# Mutating a minibinder against a Bacillota outer surface protein

The target was an outer surface protein from Bacillota.

Target sequence: MHRMGISLYPEHSTEQIDYEYMKLAAKYGFNRIFTCLLSVRESTEIVIDKFKRFIEQAHNLGFIVAVDTNISVFSKMGATPYDLKIFSDMKVDIIRLDGHFGEMEDIAITQNPYGIAIEFNGSSNIALDLMIERGANTHNMIVCHNFYPQKYTGLGWNKFMEFTNKYKALGLSVAAFVSSNNDKTFGPWPVYEGLPTCEMHRELPIDLQVRHLLATNKIDDILIGNAYATEDELKAISQVNKTKITFKLELADNITEEEENIIYNYPHFGRGDASDYMTRSSMPRLDYKNKRIPYRKYDKDFFHRGDVVIVNDNLPHYRGELEIVTKDISNDGQRNFVARIPEQELILLDLLKPEYPFGFIKIK

Starting binder sequence: FFSEFLSSSGSSSSSFLRQMMLFLARKLERKARRRGRDLRDEAREYFDENWDFFMSYPTFDRLFGGRDPVDAAAEFLLEVLRRE

All structures and outcomes described here are computed predictions, and none has been checked by experiment.

1. The first trial made Phe23Trp in the starting design, the initial reference. In binder helix 2, Phe23 lay against target Tyr266, Pro267 and Met283. Predicted binding was essentially unchanged, and the mutation was set aside. Tryptophan kept those contacts and hydrogen-bonded to the backbone of target Asn265, suggesting room for a larger ring but little benefit from it.

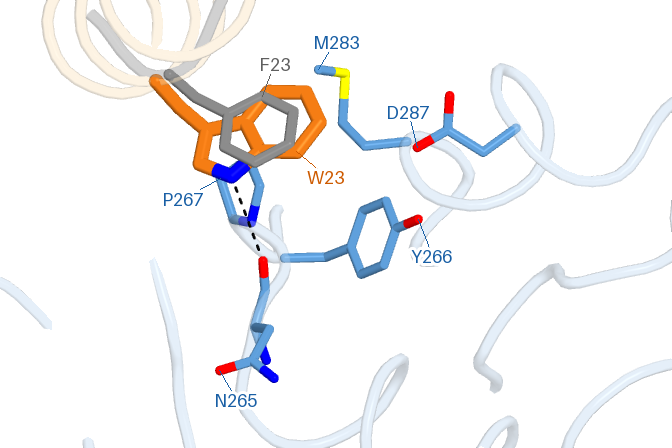
Phe23Trp near target Asn265, Tyr266, Pro267 and Met283, with the old side chain gray, the new one orange and target residues blue. Here and below, any dashes link polar atoms that lie close in one sampled model; the description keeps to bonds found in a majority of the models.

2. Pro58Ser replaced a proline in binder helix 4 that touched target Asp273. The variant ranked lower and was dropped. Serine hydrogen-bonded to target Glu355 through both backbone and side chain, but these bonds may not have repaid the loss of proline's rigidity or its Asp273 contact.

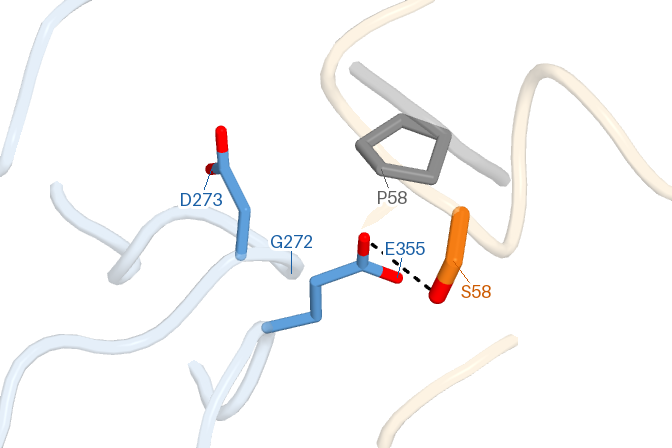
Pro58Ser beside target Gly272, Asp273 and Glu355.

3. Phe23His changed the binder ring that met target Tyr266, Pro267 and Met283. The design ranked level with the reference, which was retained. Histidine reached Tyr266 and Pro267 but not Met283, so a ring against that pair of loop residues may have been sufficient.

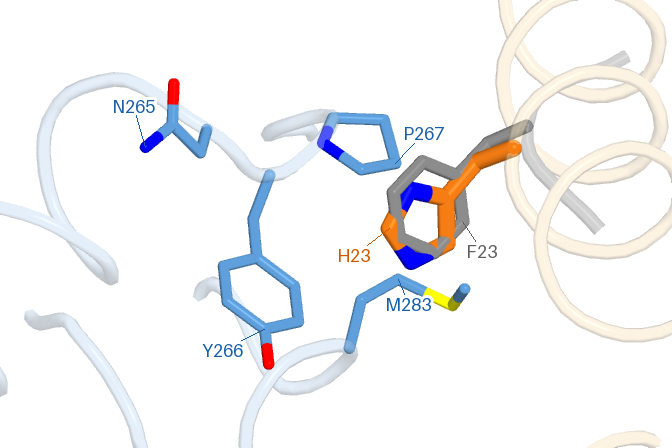
Phe23His with target Tyr266, Pro267 and Met283.

4. Met20Gln and Leu24Met were combined in binder helix 2. Both original residues contacted target Met283, and Met20 also met target Phe269. The modelled interface deteriorated, and neither was kept. Both replacements preserved those contacts, and Gln20 added a hydrogen bond to the backbone of target Pro267, but binder Phe23 lost touch with Met283. Burying a polar amide among hydrophobic groups may have been costly, although neither mutation was tested alone.

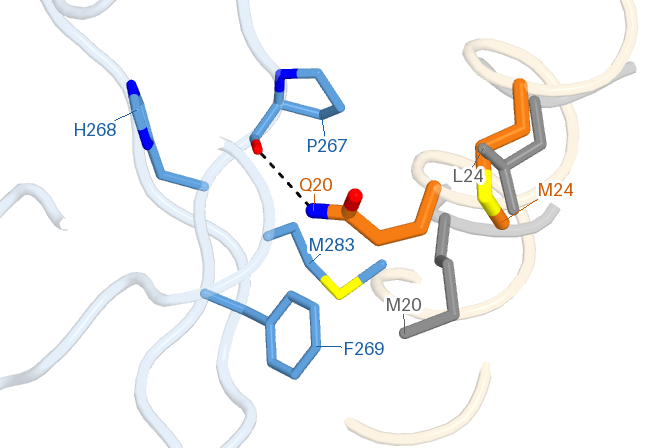
Met20Gln and Leu24Met with target Pro267, Phe269 and Met283.

5. Ser14Glu, Leu24Trp and Lys27Arg also altered binder helix 2. Ser14 had no lasting target contact, Leu24 touched target Met283, and Lys27 formed a salt bridge with target Asp287. This combination came out behind in the prediction and was discarded. Arginine preserved the bridge, but Trp24 met target Leu286 instead, and the binder shifted, parting its Phe23 from Met283 and its Tyr57 from target Phe269. Tryptophan's bulk was a plausible, unproven cause.

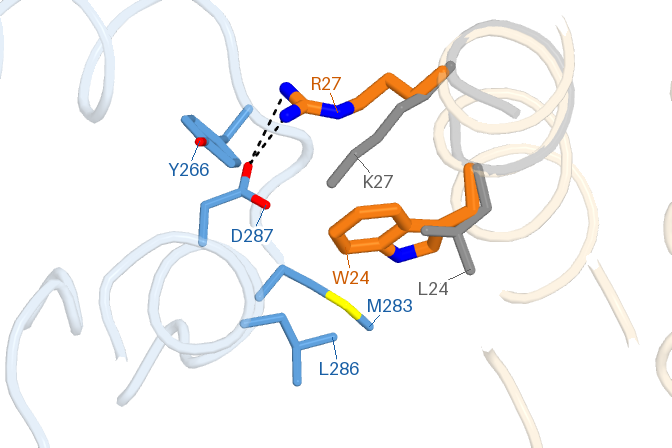
Leu24Trp and Lys27Arg near target Met283, Leu286 and Asp287.

6. Phe23Asp, Leu24Trp and Phe54Leu were introduced together. Binder Phe23 had rested on target Tyr266, Pro267 and Met283, Leu24 on target Met283, and Phe54, in helix 3, on target Leu286. Predicted binding was far weaker, and the reference stood. The binder could not be placed reliably, so its new contacts were unknown. A charge on a hydrophobic patch probably hurt, but the other mutations could have contributed.

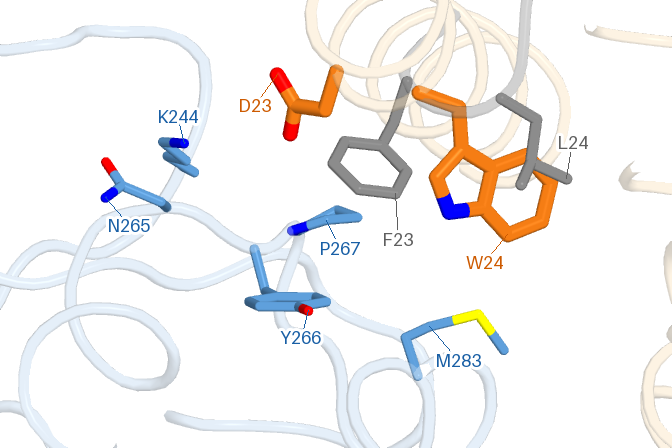
Phe23Asp and Leu24Trp with target Tyr266, Pro267 and Met283.

7. Ser14Phe put an aromatic ring at a binder helix 2 position with no persistent target partner. The ranking stayed about the same, and serine was retained. Phenylalanine reached target Lys244, Ile245 and Pro357; the contacts did not explain why this brought no gain.

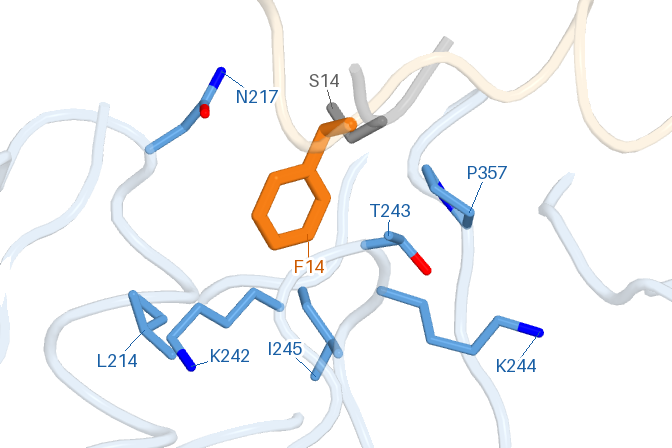
Ser14Phe near target Lys244, Ile245 and Pro357.

8. Phe16Met was paired with Glu84Gln. In binder helix 2, Phe16 touched target Phe269, Glu355 and Pro357, whereas the binder's terminal Glu84 made no steady contact. The modelled interface improved, and this design became the reference. Met16 kept the same partners, and Gln84 remained unengaged. Binder Ser15 and Gln19 gained hydrogen bonds to the target's Thr243 backbone and Lys244, respectively, while binder Ser56 lost one to target Arg271. Flexible methionine may have let the helix settle better, though its effect was not isolated.

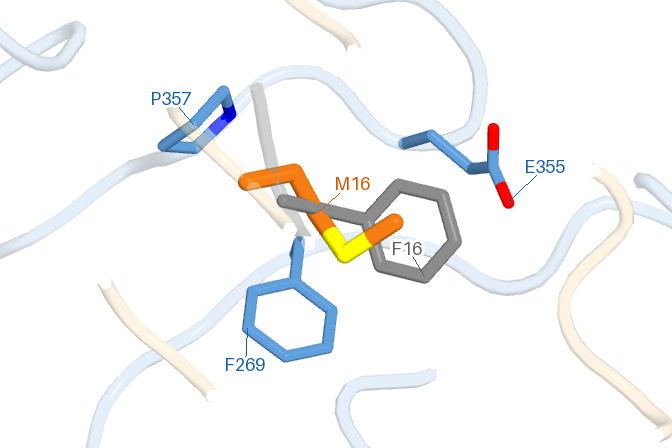
Phe16Met among target Phe269, Glu355 and Pro357.

9. Ser12Pro, Ser15Asn and Asp61Arg followed. Early in binder helix 2, Ser12 touched target Tyr356 and Ser15 hydrogen-bonded to the backbone of target Thr243; Asp61, in helix 4, had no stable target partner. The variant was predicted to bind more tightly and became the reference. Pro12 contacted target Asn217 as well as Tyr356, Asn15 lay against Thr243 without the hydrogen bond, and Arg61 found no partner. Proline may have both extended the interface and stiffened the helix's start, but the gain belonged to the whole set.

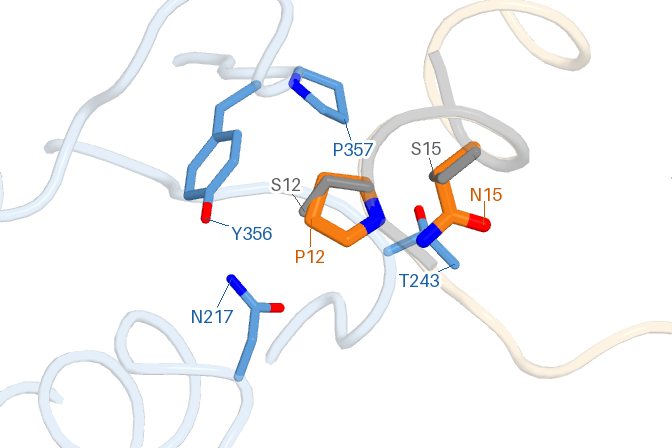
Ser12Pro and Ser15Asn with target Asn217, Thr243 and Tyr356.

10. Pro58Ser was tried again, with the binder's proline now touching target Gly272 and Glu355. It came out ahead in the prediction and was carried forward. Serine again hydrogen-bonded to Glu355 through backbone and side chain. Elsewhere, binder Tyr57 reached target Arg271, and binder Asn15 bonded to the backbone of target Thr243. Unlike in trial 2, no contact with target Asp273 was given up, which may explain why the same mutation fared differently in a new background.

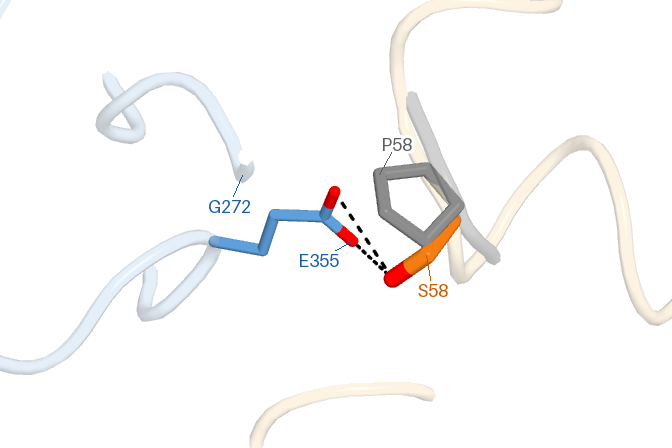
Pro58Ser beside target Gly272 and Glu355.

11. Gln19His came with Leu39Pro. In binder helix 2, Gln19 hydrogen-bonded to the backbone and side chain of target Thr243, while Leu39, in helix 3, made no steady target contact. Predicted binding was weaker, and both were rejected. His19 bonded to the Thr243 side chain and touched target Lys244 and Pro357, but lacked the backbone bond. That loss, or distortion of helix 3 by the unengaged Pro39, could have been responsible.

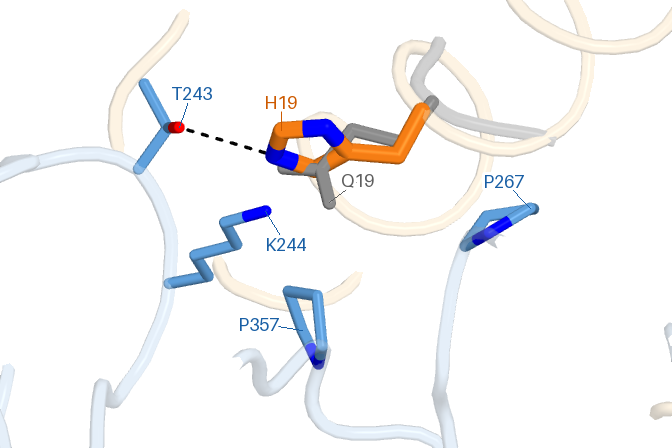
Gln19His with target Thr243, Lys244 and Pro357.

12. Phe2Leu accompanied Phe23Trp. Phe2, in binder helix 1, had no regular target contact, and Phe23 still lay against target Tyr266, Pro267 and Met283. The pair ranked lower and was not adopted. Trp23 kept those partners, bonded to the backbone of target Asn265 and touched target Asp287, while binder Asn15 lost its bond to target Thr243. Because tryptophan alone had been neutral, Phe2Leu may have disturbed the fold, or the larger ring may have suited this background less.

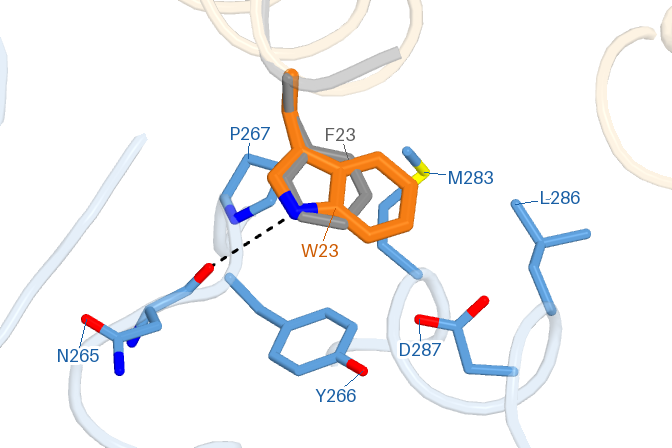
Phe23Trp near target Asn265, Tyr266, Pro267, Met283 and Asp287.

13. Ser8Arg, Phe23Trp and Leu39Pro spanned binder helices 1 to 3. Of the original residues, only Phe23 steadily engaged the target, at Tyr266, Pro267 and Met283. The design was predicted to bind more weakly, leaving the reference in place. Trp23 made the same contacts as in trial 1, and Arg8 and Pro39 made no lasting ones, so contacts did not explain the decline. A proline within helix 3 was again a possible cause.

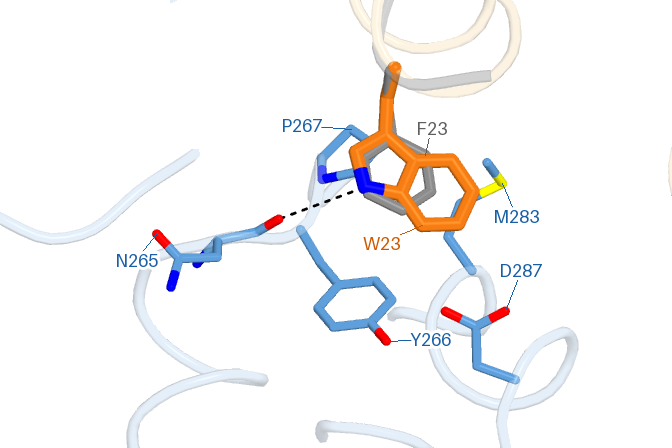
Phe23Trp with target Asn265, Tyr266, Pro267 and Met283.

The best design came from trial 10 and ranked far higher than the start, with a confidently predicted interface. It carried Ser12Pro, Ser15Asn, Phe16Met, Pro58Ser, Asp61Arg and Glu84Gln.

Final binder sequence: FFSEFLSSSGSPSSNMLRQMMLFLARKLERKARRRGRDLRDEAREYFDENWDFFMSYSTFRRLFGGRDPVDAAAEFLLEVLRRQ

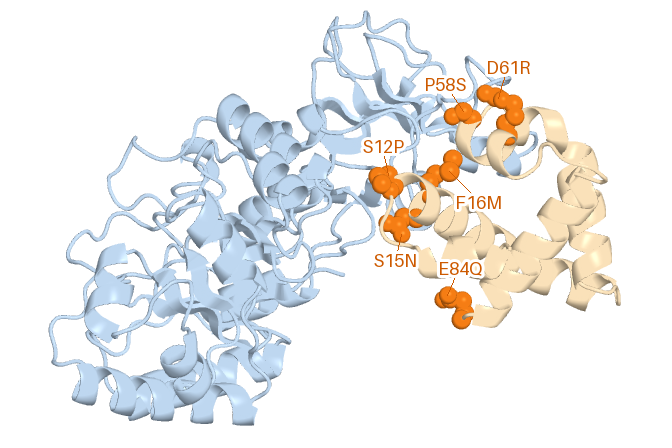
The final complex, with the target pale blue, the binder pale orange and side chains that differ from the start as orange spheres.

The predictions favored a hydrophobic binder face: methionines at 16 and 20 against target Phe269, a ring at 23 against target Tyr266 and Pro267, and Leu24, Phe53 and Phe54 over the target's Met283 and Leu286. Binder Pro12 extended this face to target Asn217 and Tyr356, although it and Met16 were only tested alongside other mutations.

Around that face, the favored design placed polar binder residues: Asn15 and Gln19 at target Thr243, Lys27 at target Asp287, Asn50 at target Lys289, and Ser58 and Thr59 at target Glu355. Serine at 58 helped only once the earlier mutations were in place. The predictions disfavored combinations containing glutamine at binder position 20, aspartate at 23, tryptophan at 24 or proline at 39, and did not reward the extra contacts of a larger side chain at 14 or 23.